An arginine in a loop, beside a short strand and a patch of helical surface, marks the site considered here on UPF0235 protein CYG60_20310 from Actinomycetota. The binder is a nanobody. All structures and shifts in binding come from computation, not from experiment.

Target sequence: MASAGTEARGFVRPTKDGVLVRLRVSPGAKRTSLKGVYGEEAVKLSVAAPPVDGKANAEVERFLAGLLGLGPSAVSIVHGATSRDKSVLVRGGDPAEILKRLGPLL

Starting nanobody: EVKLVESGGGLVQPGGSLRLSCAASGFEVEFNITGWYRQTPGKQRDLVADIAFGGNTEYGDSVKGRFTISRDNTKNTVYLQMNSLKPEDTAVYYCAAGSGGEPGPLYWGQGTQVTVSS

In silico complex, binder last:
Amino acid sequence: MASAGTEARGFVRPTKDGVLVRLRVSPGAKRTSLKGVYGEEAVKLSVAAPPVDGKANAEVERFLAGLLGLGPSAVSIVHGATSRDKSVLVRGGDPAEILKRLGPLL
Amino acid sequence: EVKLVESGGGLVQPGGSLRLSCAASGFEVEFNITGWYRQTPGKQRDLVADIAFGGNTEYGDSVKGRFTISRDNTKNTVYLQMNSLKPEDTAVYYCAAGSGGEPGPLYWGQGTQVTVSS
């Protein structure tokens, strides 16, 4: 069956270090919010922080840690720190739980 | 399943006040833009107010200074305090949530009538 249920989504991918979540980030927005999916491979996220001095990256990590119910050190950007296309590592995360928390508003 | 349940609508005299409530389930209002739209017959639903992560709010121009949106994250509920009501505020008010504006909210409540009349 070619149906791509939540467990087959490409933007959430398990690794040996945790779970990677791929993002397309729009910095400098008025509000931080999920904006759906970008293509098949990333979650769109607007952030209410400028794209300078790591402020947008800190807002991404703060928002996702809160949304996922995790401590502040559990979420870190591991790829794309200076790019709109970012990957975050969720340490100690469960892919199914992450999809469950993201899914209703994507 | 996402559900949005409005309450608090009714009939009120000009200059009066009402408080609307929207109880949400299936997502957390803290992390997803949730708010209020209103519609009069024959017109599109217009943003009244919404509130996002971090407490950031947005208001329609015609309600600024008279209406206040707030939320209680522990009750997963969003409120609209409507003061100094005018006849032109008469409408069906909808709680709405999701996506933050493109193409618009993903989820809607059934609506509650607010009527401002002498």
């Amino acid at each position: 069956m070619a149906s791509a249920g939540t467990e087959a989504r490409g933007f959430v991918r398990p690794t040996k270090d945790g779970v990677l979540v791929r993002l397309r980030v729009s910095p400098g927005a008025k509000r931080t919010s999920l904006k759906g999916v970008y293509g098949e491979e990333a979650v769109k996220l607007s952030v209410a922080a400028p794209p300078v001095d790591g402020k947008a990256n800190a807002e991404v990590e703060r928002f996702l840690a809160g949304l996922l119910g995790l401590g502040p050190s559990a979420v870190s950007i591991v790829h794309g720190a200076t790019s709109r296309d970012k990957s975050v590592l969720v340490r100690g995360g469960d892919p199914a739980e992450i999809l469950k928390r993201l899914g209703p508003l994507l | 399943e996402v559900k949005l349940v409005e309450s608090g609508g009714g009939l009120v005299q000009p200059g009066g006040s009402l408080r609307l409530s929207c109880a949400a389930s299936g997502f957390e209002v803290e992390f997803n833009i949730t708010g209020w739209y209103r519609q009069t017959p024959g017109k599109q639903r217009d943003l009244v107010a919404d509130i996002a992560f971090g407490g950031n709010t947005e208001y329609g121009d015609s309600v600024k200074g008279r209406f206040t949106i707030s939320r209680d994250n522990t009750k997963n509920t969003v409120y609209l305090q409507m003061n100094s009501l005018k006849p032109e505020d008469t409408a069906v008010y909808y709680c709405a949530a999701g996506s933050g504006g493109e193409p618009g909210p993903l989820y809607w409540g059934q609506g509650t009538q607010v009527t401002v009349s002498s």

Residues are numbered sequentially along each chain, not by an antibody scheme, and the arginine is target R31. Each variant is built on and compared with the incumbent, the best design so far.

Q: Binder E58, in CDR2, lies against target R31 and forms a salt bridge with it. What does E58L do?

A: Predicted affinity decreases sharply, and the model cannot place the variant reliably. Leucine can still offer packing but has no charge, so the missing salt bridge is the likely cost.

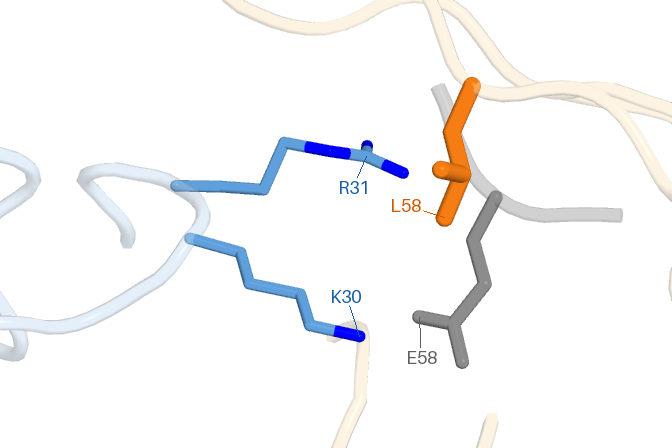
E58L beside target K30 and R31, with the old side chain gray, the new one orange and target residues blue. Each close-up shows one of several predicted models, with close polar atoms joined by dashes; the text counts only contacts that most of the models share.

Q: In CDR1, binder I33 rests on S33 of the target strand. How does I33Q fare?

A: It underperforms badly in silico, with no dependable pose. A flexible, polar glutamine may fill this space less well than a branched hydrocarbon.

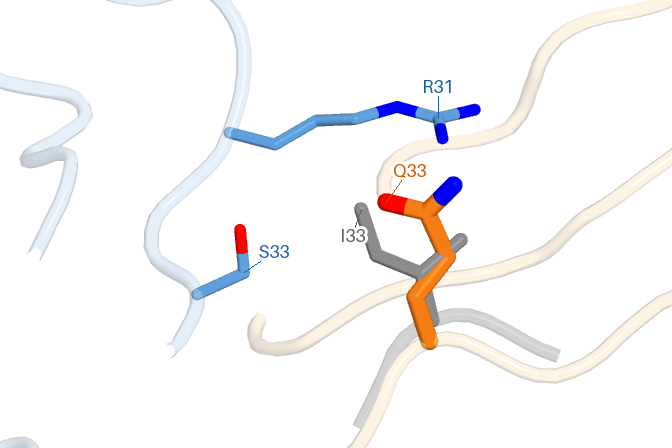
I33Q with target R31 and S33.

Q: In CDR3, binder E102 has no stable contact, while binder L106 touches target L105. What follows from E102Y/L106F?

A: The variant is far less likely to bind, by the model, and its placement is uncertain. The added rings may crowd the loop, but neither substitution can be blamed individually.

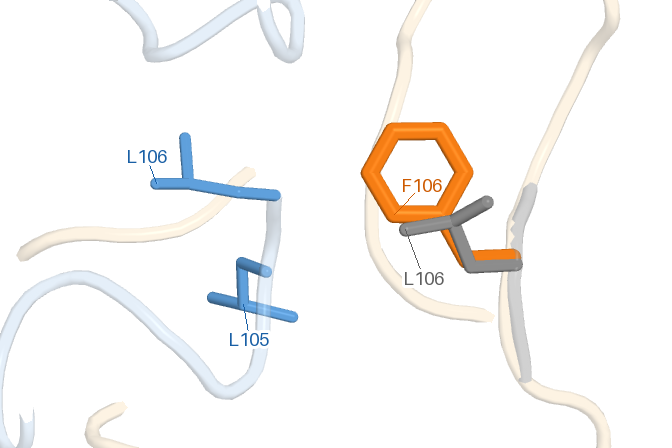
Binder L106F, overlaid on the earlier pose, with target L105 and L106.

Q: Binder N32, in CDR1, also touches target L105. What is the effect of N32L?

A: Predicted affinity increases, and this variant becomes the incumbent. L32 keeps the contact, and a nonpolar side chain plausibly suits the target leucine better than an amide does. Elsewhere, binder S99 pairs backbone to backbone with target L34, binder F53 reaches target E59, and binder N56 trades a hydrogen bond to target K30 for one to R31. Binder I33 and Y107 lose their contacts with target S33 and P104, respectively.

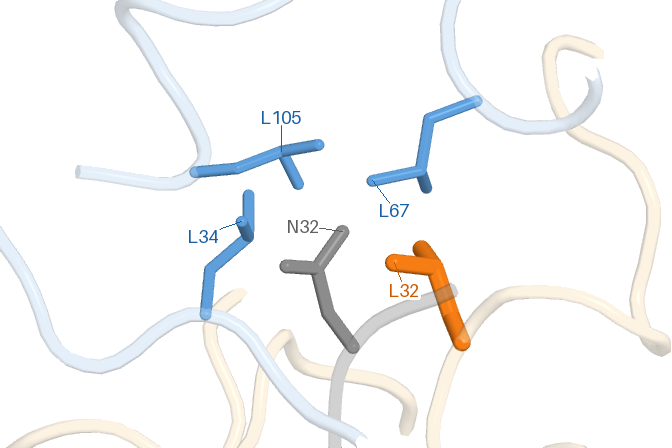
N32L with target L34, L67 and L105.

Q: Binder F53, in CDR2, sits among target T32, E59, R62 and F63, and binder L106 meets target L105. How does F53L/L106D compare?

A: The pair is predicted to impair binding severely, and no trustworthy complex emerges. Removing a ring or setting a charge beside a leucine could each be responsible.

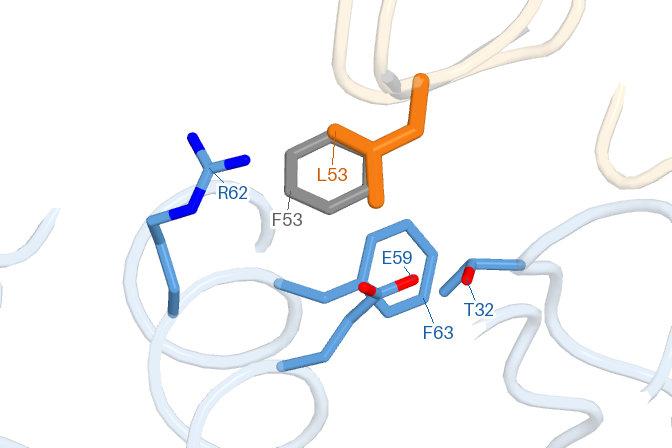
F53L, overlaid on the earlier pose, with target T32, E59, R62 and F63.

Q: Binder F31, in CDR1, covers F63, G66 and L67 on a target helix. What happens with F31L?

A: Predicted affinity drops steeply, leaving no reliable pose. Glycine exposes a flat patch of helix, which a ring probably covers better than leucine can.

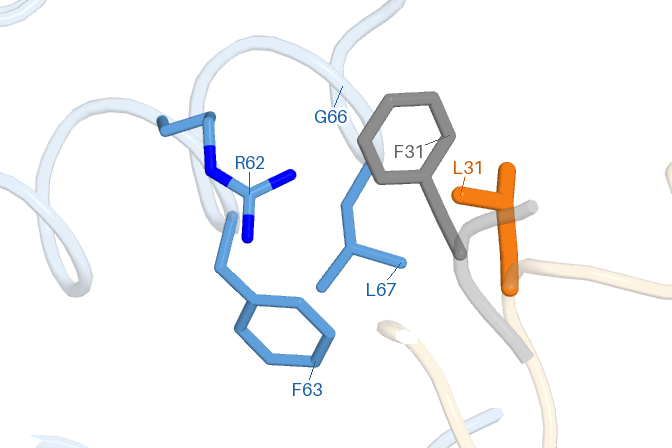
F31L with target R62, F63, G66 and L67.

Q: What if F53R/L106W replaces the binder's ring at target T32, E59, R62 and F63 and its leucine at target L105?

A: This variant greatly underperforms in silico. With two substitutions and no credible structure, the cause cannot be assigned.

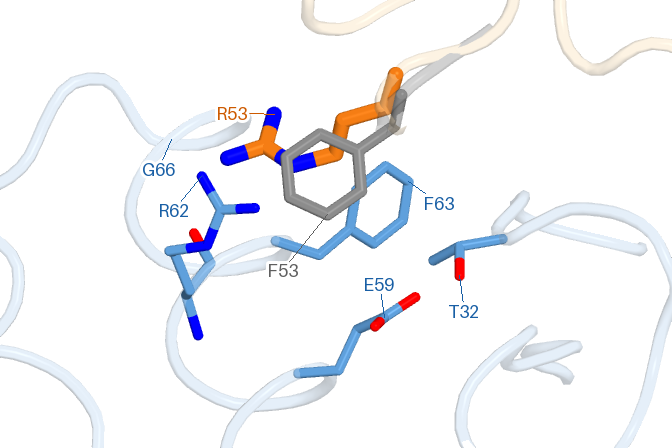
F53R, overlaid on the earlier pose, with target T32, E59, R62, F63 and G66.

Q: How does F53R do alone, changing only the ring that touches those four target residues?

A: It too is much less likely to bind, by the model, and finds no settled pose, so this substitution suffices for a large loss. Although target E59 offers an opposite charge, arginine may be repelled by target R62 and pack poorly on F63.

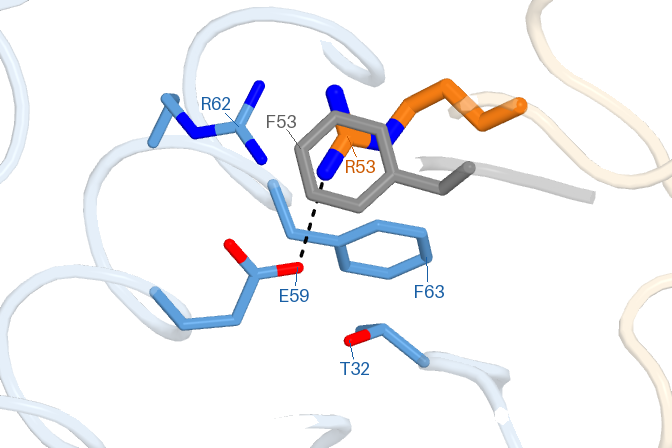
F53R with target T32, E59, R62 and F63.

Q: F53W puts a different aromatic residue in place of the same binder ring. What is the result?

A: Binding is predicted to be strongly impaired, and the model gives no firm placement. Aromatic character alone seems insufficient, perhaps because the larger indole fits awkwardly.

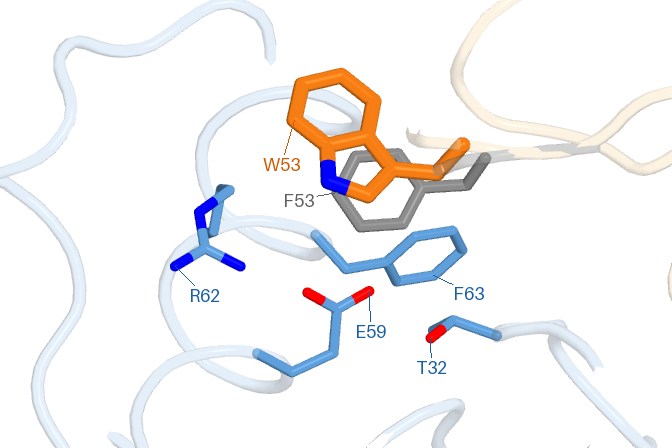
F53W with target T32, E59, R62 and F63.

Q: E58Y swaps the binder glutamate that packs and pairs with target R31 for tyrosine. How does it fare?

A: Predicted affinity decreases greatly, with no convincing pose. Tyrosine can stack on arginine, but this result and E58L together suggest that the negative charge matters more.

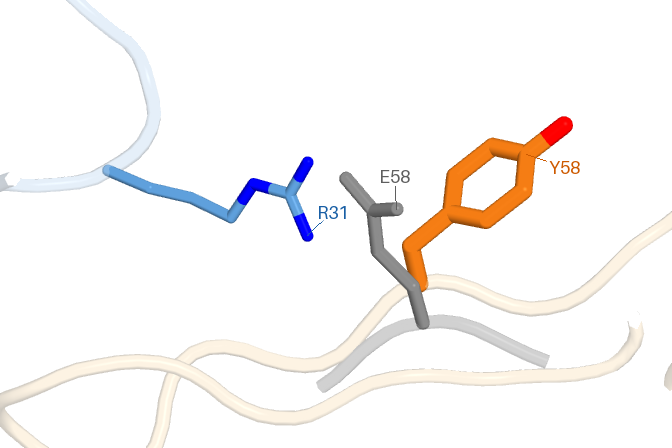
E58Y beside target R31.

Q: Binder G101, in CDR3, only grazes target L34. What does G101N do?

A: It outperforms the incumbent in silico and is carried forward with N32L. N101 makes no persistent contact, so direct interactions do not explain the gain, though replacing glycine may restrain the loop. Binder F27 and I33 now touch target L105 and S33, respectively, and binder S99 exchanges its backbone pairing with target L34 for a hydrogen bond to K35. The contact of binder F53 with target E59 goes, as does the backbone bond from binder N56 to target R31.

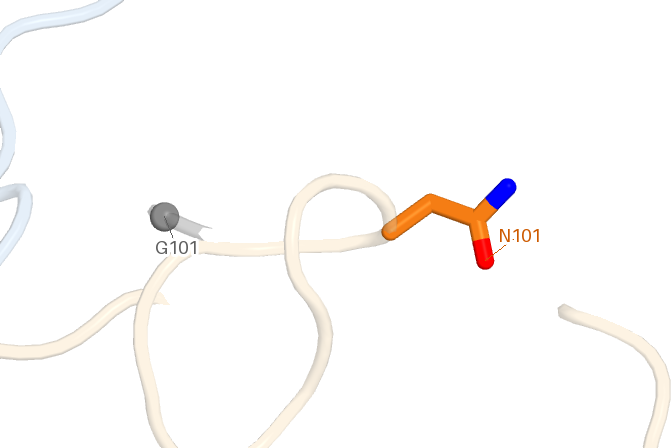
G101N, with the old binder overlaid on the new pose and no target residue near enough to draw.

Q: Binder F31 lies on target F63, G66 and L67, and binder I33 on target R31 and S33. What comes of F31W/I33Y?

A: By the model, binding becomes far less likely, and the pose is unresolved. Both side chains grow, so crowding at either position is plausible.

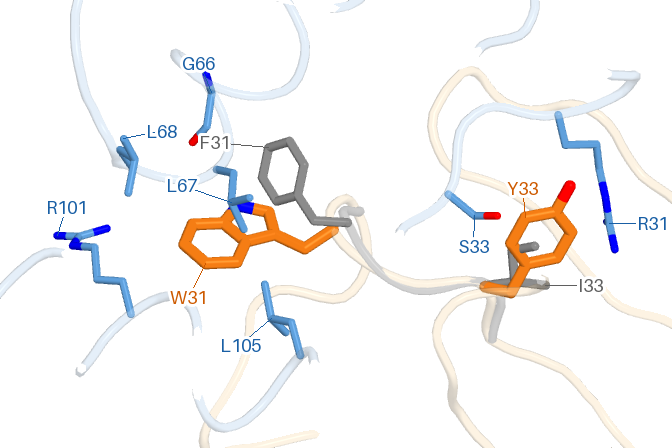
F31W/I33Y, overlaid on the earlier pose, with target residues including R31, S33, G66 and L67.

Q: In the present incumbent, binder F53 touches target T32, R62 and F63. How does F53W fare in this background?

A: It again underperforms by a wide margin in silico. This time there is a pose: tryptophan keeps all three contacts and adds target E59, while binder S99 loses its backbone bond to target K35. The bulkier ring may nudge the binder out of its preferred position despite touching more of the target.

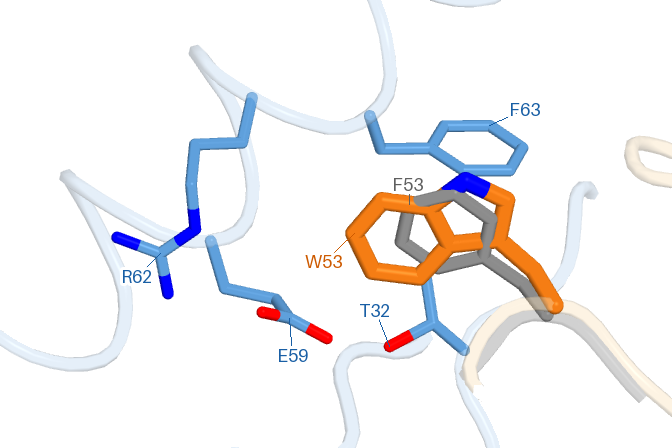
F53W in this background, with target T32, E59, R62 and F63.

Q: Binder D50, in CDR2, forms a salt bridge with target R31. What is the effect of D50E?

A: A large decrease in predicted affinity follows, without a dependable structure. The charge is unchanged, so the extra methylene probably misplaces the carboxylate.

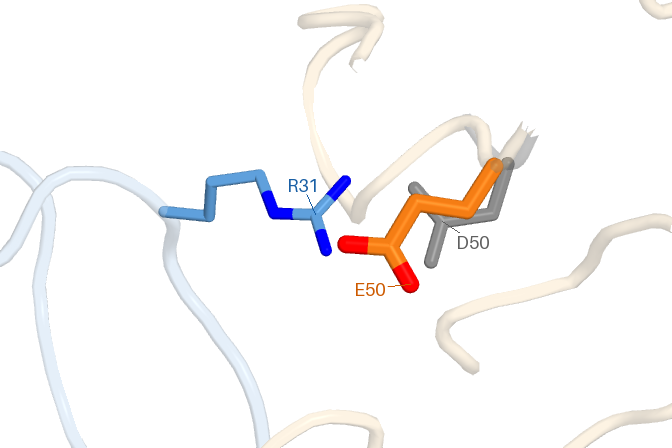
D50E, overlaid on the earlier pose, with target R31.

Q: Neither binder E28, in CDR1, nor binder P103, in CDR3, touches the target consistently. How does E28N/P103R compare?

A: The pair is predicted to improve binding and joins the incumbent. N28 still has no stable contact, but R103 hydrogen-bonds to the backbone of target L106, and the pose shifts. Binder F53 regains target E59, and the backbone bonds from binder N56 to target R31 and binder S99 to target L34 return. Packing is lost from binder F27, I33 and N56 to target L105, S33 and R31, respectively. Arginine's long reach to the end of the target chain may explain the gain, but neither substitution is tested alone.

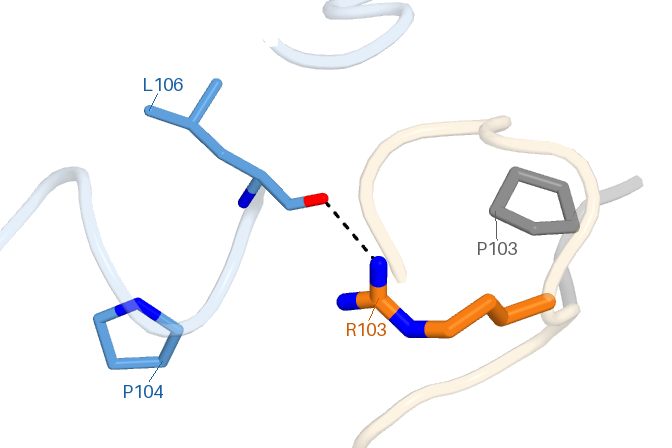
P103R, with the old binder overlaid on the new pose, near target P104 and L106.

Q: Binder S99, in CDR3, pairs its backbone with target L34, also hydrogen-bonds to the backbones of target L34 and L105, and leans on L105. What does S99T do?

A: Predicted affinity is essentially unchanged, so the incumbent stays. T99 packs against both leucines but keeps only a hydrogen bond to target L34. Binder L106 moves from target P104 to L105, and binder N101 loses a bond it now makes to the target L105 backbone. Added packing may roughly offset the lost hydrogen bonds.

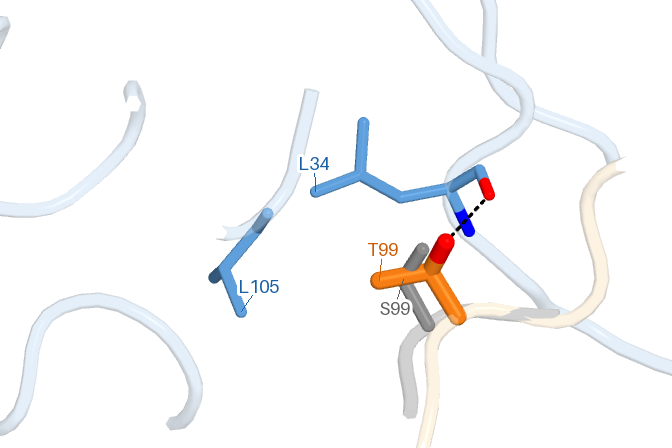
S99T with target L34 and L105.

The best design overall is E28N/N32L/G101N/P103R, which has a confidently modelled interface and far outperforms the start in silico.

Its sequence: EVKLVESGGGLVQPGGSLRLSCAASGFNVEFLITGWYRQTPGKQRDLVADIAFGGNTEYGDSVKGRFTISRDNTKNTVYLQMNSLKPEDTAVYYCAAGSGNERGPLYWGQGTQVTVSS

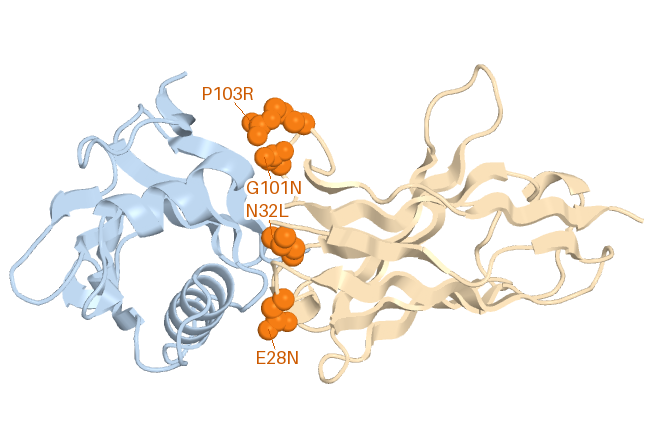
The whole final complex, with the target pale blue, the binder pale orange and side chains that differ from the start as orange spheres.

Against this target, the predictions favor acidic residues around target R31: aspartate at binder position 50 for the salt bridge and glutamate at 58, with isoleucine at 33 alongside. On the helical surface they favor phenylalanine at binder positions 31 and 53, and leucine at 32 against target L67 and L105. In CDR3 they favor hydrogen bonds to the target backbone, from serine or threonine at 99, asparagine at 101 and possibly arginine at 103. They argue against removing the charge at 58, lengthening the acid at 50, putting glutamine at 33, or exchanging either phenylalanine for the smaller, larger or charged residues tried.